The target is a bacterial protein containing a response regulatory domain. Its binding site spans helices and adjoining loops, where tryptophans lie among acidic residues.

The target sequence is: MPHILLVDDEEALRESLTYTLQKEGYIVTTAGDGMSAIKQFHKQVPDIILLDLMLPGIDGMEVCWRLRAFSDIPIVMLTAKDQDIEKIWGLEAGADDYITKPFSTRELLARIKAVLRRRTDEKKGDANSIAGEQGNTNAEEQIRKF

The starting design, an 89-residue minibinder, is: MSKQEKAALVMLRAAIKEFEKLAKEGEEILENEEIKEIIEKTKKEVEEINKNVKNMSVDEKMEAYRKIRNAARALRKLIKEYEEKEAAQ

Folding the sequences together gives this model.
């Protein structure tokens, strides 16, 4: 079972996303701020991190920066709609992908699956870079949950 | 330049750009002295950073990032509070 570390300071979003991800069969641990995220990462190393950009104290970009000093665990940033420039700079800082808030449940799950599949293919050496789109459904009329 | 230093520089540039965007918005609020003061102070800090960035260590770049980011967040809050006060009329 893949383990997701979910980092977001908004309790309602954290609870909703935890429920959704657990329902899909993921193990979920959470953190409400950047230092707690680093502590939780060391306590139980996840398979992927969902990391809000706007955190109190040290923010999501700094968390990503700190983790990349010693870890290549996939990081998907959660960002606001009007931060397109920060998406580019976040990827250069070490993030693997971005998801813009608000996002649909289906978009979130599809990105998680794609990132985890890509990592599995990389561990098999020169494996083909074919990214699977299994289970991806077009639910753009679900306006957003977060 | 190391990976960590390149990333820190990218983060610092992003924080400065976000501040400059907010400063442009805040300068249109001519009657708020608190907004003016944070813009003026932070512009001076940005100028010092730009002069010295080549010689800054990675840790110094990250400290600068936090300083500018915190100023940008404070400025955004002040602008939002002003706009909410105006909308309450």

The binder's first helix lies against target Trp65 and Trp89, while its third presents arginines to target Asp59 and Glu62. All structures and binding changes described here are computed, and none has been checked by measurement. Each mutant is made from, and compared with, the current lead, initially the starting design.

Following A7E and R66A, the binder is predicted to bind more weakly. Glu7, like the alanine it replaces, only grazes the target, while Ala66 gives up a salt bridge to target Glu62. Binder Val10 also loses its packing on target Trp89 and Glu92. Either mutation could be responsible, and neither is kept.

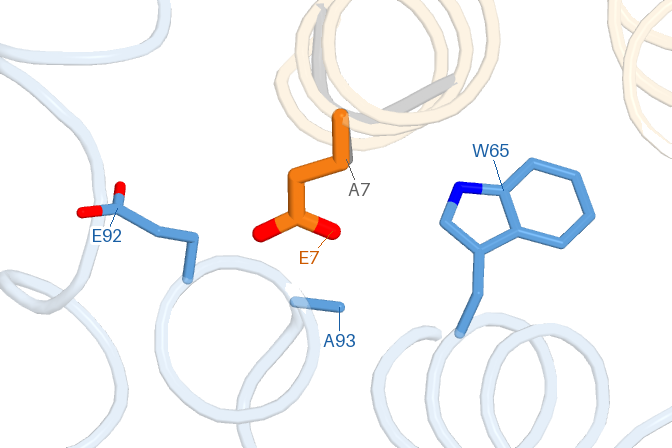
A7E near target Trp65, Glu92 and Ala93, with the old side chain gray, the new one orange and target residues blue. Throughout, dashed lines are the polar contacts of just the one model drawn; the discussion ignores those that don't recur across predictions.

Put simply, A14G is expected to make the binder stick more tightly. Ala14 rests on target Trp89, whereas glycine hardly reaches it, and binder Glu18 replaces Val10 against the ring. Removing the methyl group may let the helix settle differently around this bulky residue. The mutant becomes the current lead.

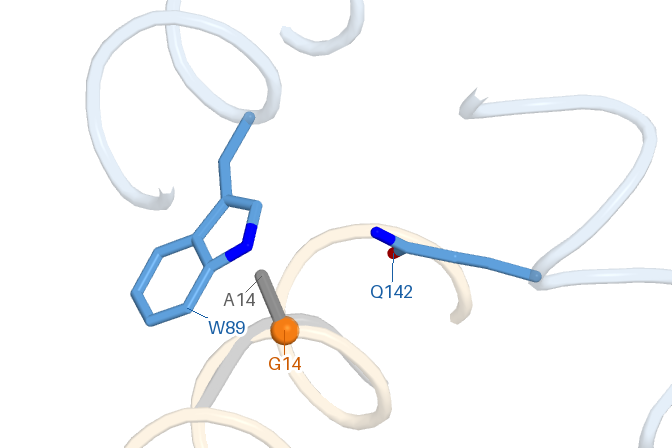
A14G with target Trp89 and Gln142.

Assessed for binding, the A7M and V10A mutant is predicted to outperform the current lead. Where Ala7 makes only glancing contact, Met7 packs against target Trp65, Arg68 and Ala93, and Ala10 retains the contact with target Glu92. The added nonpolar contact plausibly outweighs losses elsewhere, including binder Arg76's salt bridge to target Glu86, although neither mutation is tested alone. Both are carried forward.

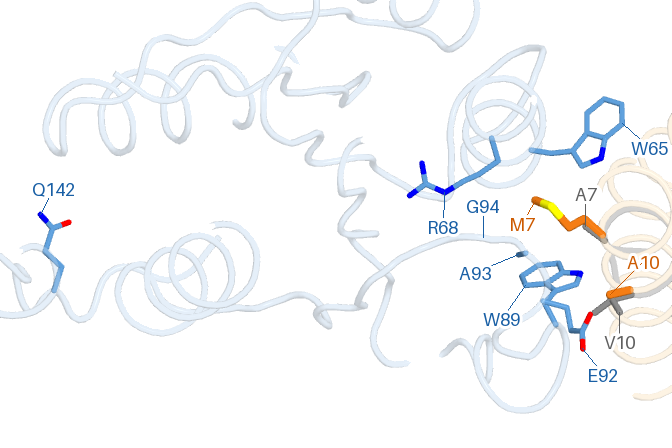
A7M and V10A among target Trp65, Arg68, Trp89, Glu92 and Ala93.

After M7N and R66N, predicted binding is much weaker. The short, polar Asn7 loses methionine's packing, and Asn66 offers target Glu62 a hydrogen bond in place of a salt bridge. The binder also shifts on the target, and the mutant is set aside.

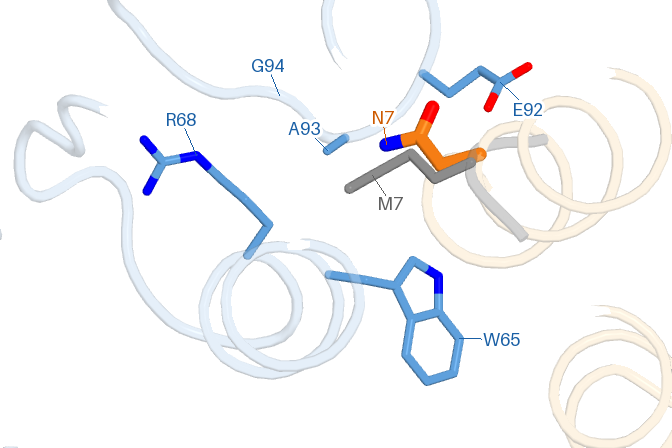
M7N beside target Trp65, Arg68, Glu92 and Ala93.

Together, Q4W and R73Y make the modelled binder stick far less tightly. Trp4 still covers target Trp65 and Ala69 but lacks glutamine's hydrogen bonds to the former. Tyr73 reduces the salt bridge with target Asp59 to a hydrogen bond. Aromatic bulk seems a poor exchange for these polar contacts, and the current lead stands.

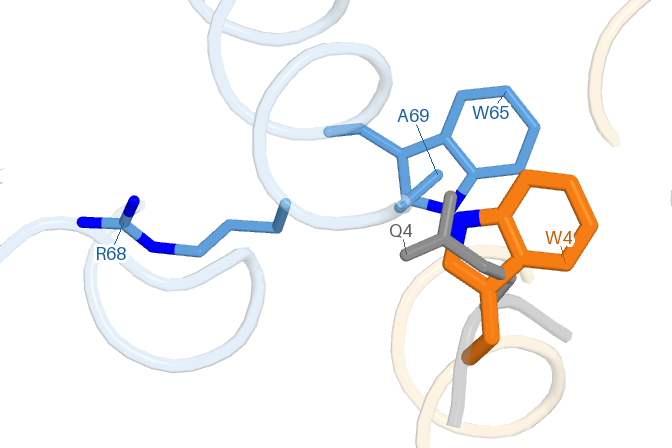
Q4W with target Trp65, Arg68 and Ala69.

The K17L mutant is computed to bind about as strongly as the current lead. Residue 17 moves its packing from target Ile88 to Trp89, while binder Lys21 meets target Ile85 and binder Arg76 pairs with target Asp82. These contacts bring no evident net benefit, so lysine stays.

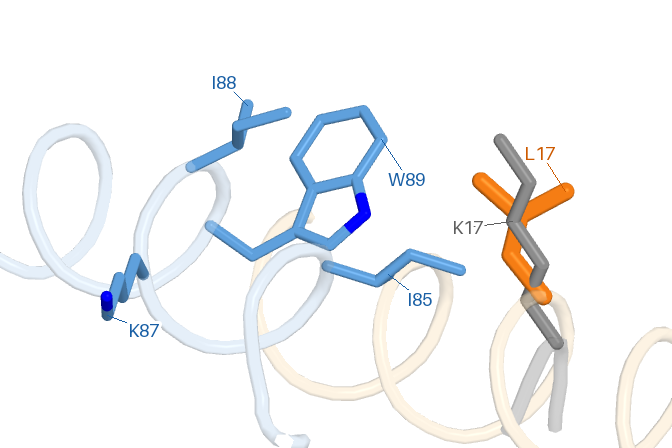
K17L near target Ile85, Ile88 and Trp89.

Following M11F, the binder is predicted to bind much more weakly. Phenylalanine keeps contact with target Met61 and Trp65 and reaches Ala93, but loses packing on Glu62 and a backbone hydrogen bond to Trp89. Binder Tyr65 also stops packing against target Asp59. A rigid ring probably fits this space less well than the flexible methionine, which is retained.

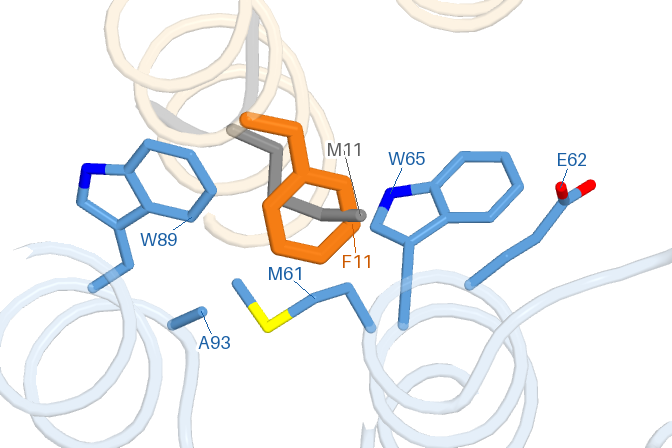
M11F amid target Met61, Glu62, Trp65, Trp89 and Ala93.

In short, A8P and R66W greatly loosen the predicted hold. Pro8 still lies against target Trp65, but binder Gln4 loses its hydrogen bond to that residue's backbone, perhaps because proline distorts the helix. Trp66 touches and hydrogen-bonds to target Glu62 without replacing arginine's charge. Both mutations are dropped.

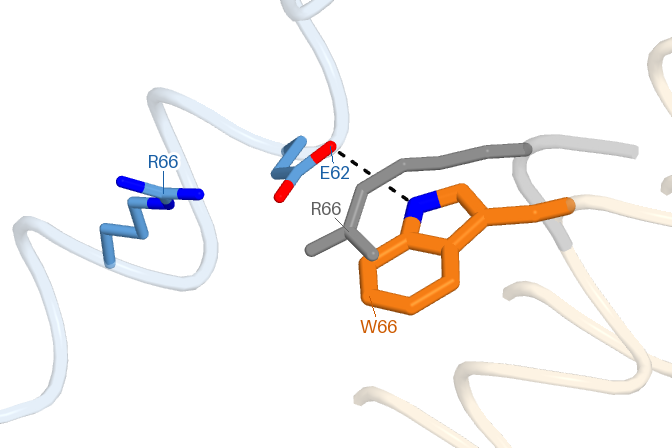
Binder R66W opposite target Glu62 and Arg66.

When M7D is assessed, its computed binding is weaker than the current lead's. Aspartate keeps contact with target Ala93 but loses Trp65 and Arg68. This isolated change suggests that a long nonpolar side chain suits the patch better than a short acid, despite the nearby arginine. Met7 remains.

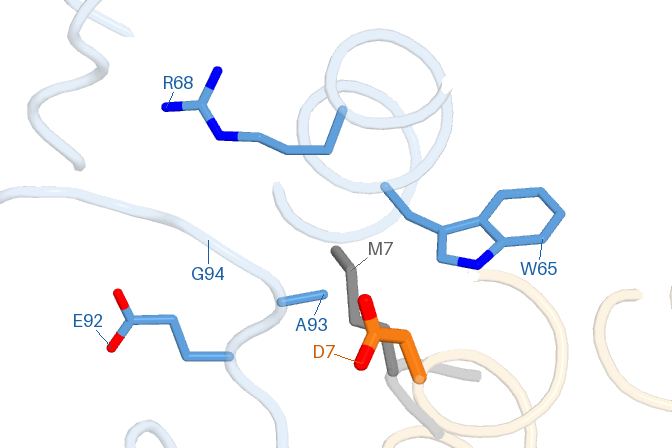
M7D with target Trp65, Arg68 and Ala93.

With Q4A and M11P, predicted binding falls sharply. The mutant cannot be placed reliably on the target, so its contacts offer no explanation. Losing glutamine's amide and replacing a well-packed methionine with a helix-breaking proline could both contribute. Neither is adopted.

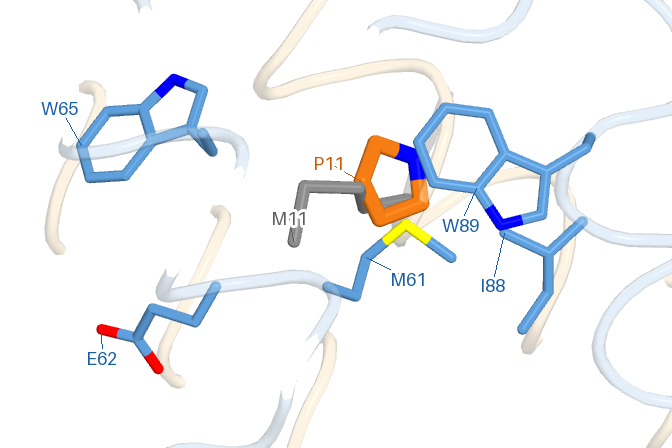
M11P near target Met61, Glu62, Trp65 and Trp89.

Q4W and R73L are expected to make the binder stick much less tightly. Here Trp4 preserves the hydrogen bonds and packing seen with glutamine, whereas Leu73 loses the salt bridge to target Asp59 and scarcely reaches Met54. The contacts point toward position 73 without isolating it, and the current lead is unchanged.

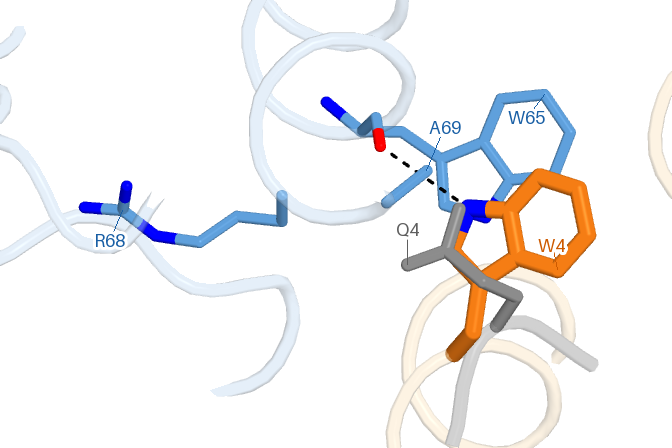
Q4W beside target Trp65, Arg68 and Ala69.

For the M7I and M11S mutant, modelled binding is weaker than that of the current lead. Ile7 keeps methionine's partners and adds target Cys64, but Ser11 only brushes target Met61 and Trp89. Gains elsewhere, including a salt bridge from binder Arg13 to target Glu92, apparently cannot offset the packing lost at position 11. The pair is discarded.

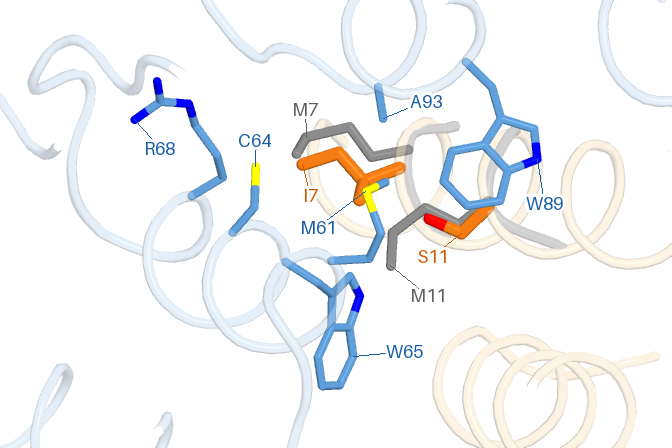
M7I and M11S among target Met61, Cys64, Trp65 and Trp89.

Following Q4A and R73K, the binder is predicted to bind far more weakly. Ala4 retains only the hydrogen bond from its own backbone to target Trp65. Lys73 stays against target Met54 but misses Asp59, suggesting that positive charge alone does not reproduce arginine's reach and geometry. Neither mutation is kept.

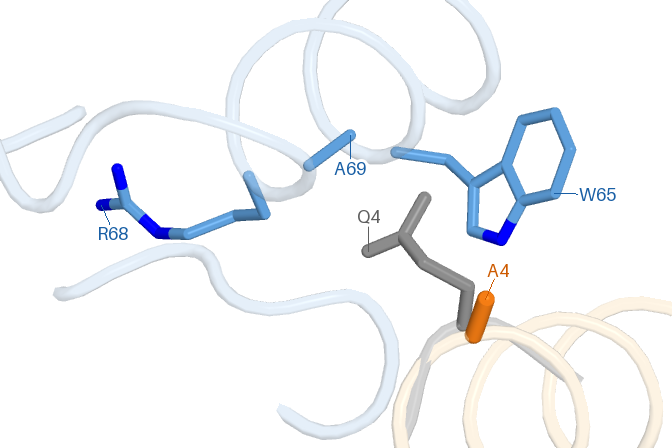
Q4A with target Trp65, Arg68 and Ala69.

Put simply, A15K and E18V tighten the predicted hold. Val18 packs against target Ile85 and Glu86, where glutamate contributed little, and Lys15 only approaches target Asp59. Binder Lys17 also gains contact with target Ile85. Binder Arg69 switches its salt bridge from target Asp59 to Glu62, while binder Arg73 trades its contacts with target Met54 and Asp59 for a hydrogen bond to the Gly57 backbone. Better packing and a more positive charge may both suit this acidic surface, and the mutant becomes the current lead.

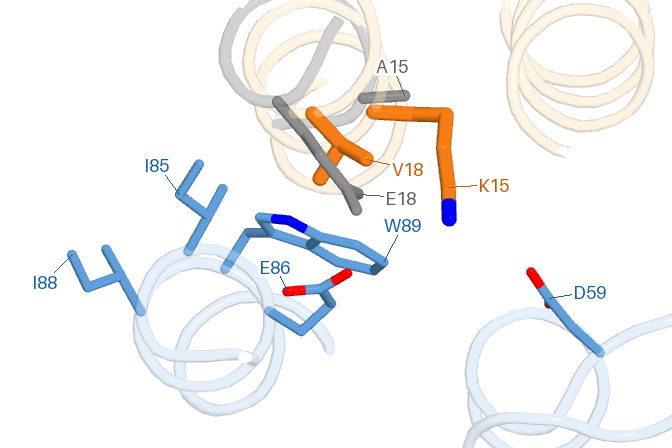
A15K and E18V with target Asp59, Ile85, Glu86 and Trp89.

Compared with the current lead, the V18A and R66W mutant is computed to bind much less strongly. No dependable arrangement of the complex emerges, so the cause is uncertain. The mutations trim the valine lying on target Ile85 and Glu86 and remove a charge paired with Glu62. Both are rejected.

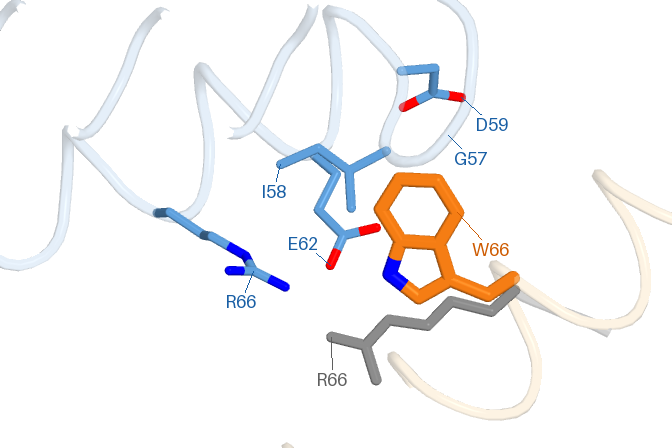
Binder R66W, overlaid on the earlier design's pose, near target Asp59, Glu62 and Arg66.

After Q4E and R69M, predicted binding is weaker. Glutamate lacks glutamine's hydrogen-bond donor, consistent with lost bonds to the backbone of target Trp65 and Ala69, and Met69 cannot form the salt bridge to target Glu62. New salt bridges from binder Lys15 and Arg76 seem insufficient compensation, and the current lead stands.

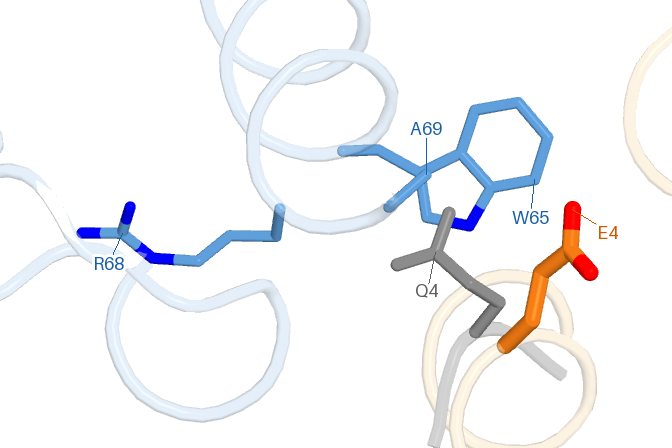
Q4E beside target Trp65, Arg68 and Ala69.

G14E and Y65K together are expected to make the binder stick far less tightly. The modelled complex is too uncertain to interpret. Glu14 might crowd target Trp89, and Lys65 removes the tyrosine that packs against and hydrogen-bonds to target Asp59. Neither is carried forward.

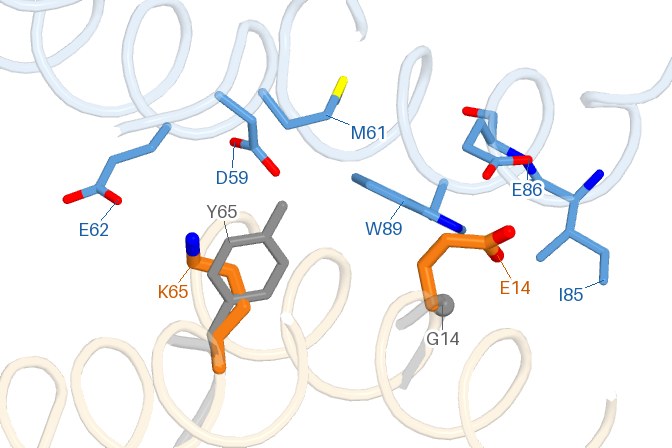
G14E and Y65K, overlaid on the earlier design's pose, near target Asp59, Met61, Ile85 and Trp89.

Assessed again in the newer background, K17L is predicted to bind about as strongly as the current lead. Leucine keeps lysine's contact with target Ile85 and adds Trp89. Lysine's own hydrocarbon stem may already supply enough packing, and it is retained.

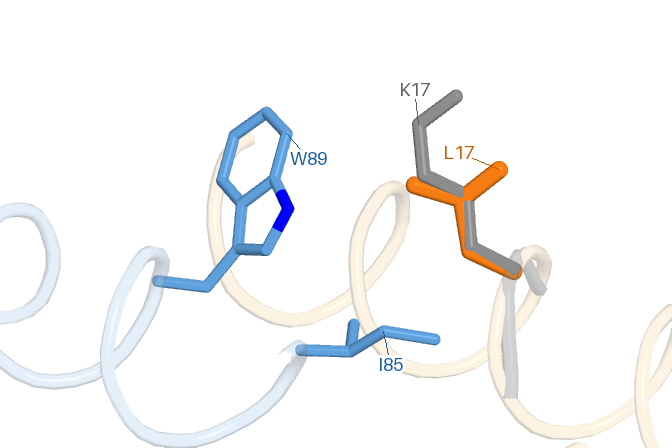
K17L with target Ile85 and Trp89.

The best design overall carries A7M, V10A, A14G, A15K and E18V. It is predicted to bind far more strongly than the starting design, with a confidently modelled interface.

Its sequence is: MSKQEKMALAMLRGKIKVFEKLAKEGEEILENEEIKEIIEKTKKEVEEINKNVKNMSVDEKMEAYRKIRNAARALRKLIKEYEEKEAAQ

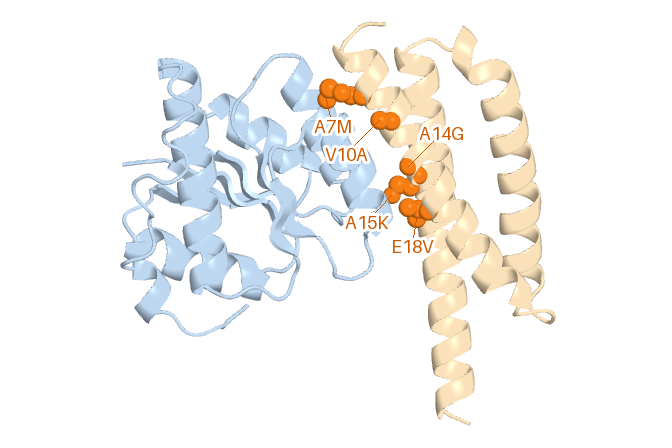
The final complex, with the target pale blue, the binder pale orange and side chains that differ from the start as orange spheres.

For this target, the predictions favor a binder that surrounds target Trp65 with flexible nonpolar side chains. Binder Met7 and Met11 do this, supported by Val58 and Met62, while Gln4 hydrogen-bonds to the adjacent target backbone. Toward target Ile85 and Trp89, they favor glycine at binder position 14 and valine at 18, the latter introduced together with Lys15. Position 17 accepts lysine or leucine. Facing target Asp59, Glu62 and the neighboring loop backbone, the preferred binder residues are Tyr65 and arginines at 66, 69 and 73, although that evidence comes from paired mutations. The predictions argue against short polar residues at 7, phenylalanine at 11 and, less certainly, serine at 11, prolines in the first helix and any replacement of Gln4 or those arginines.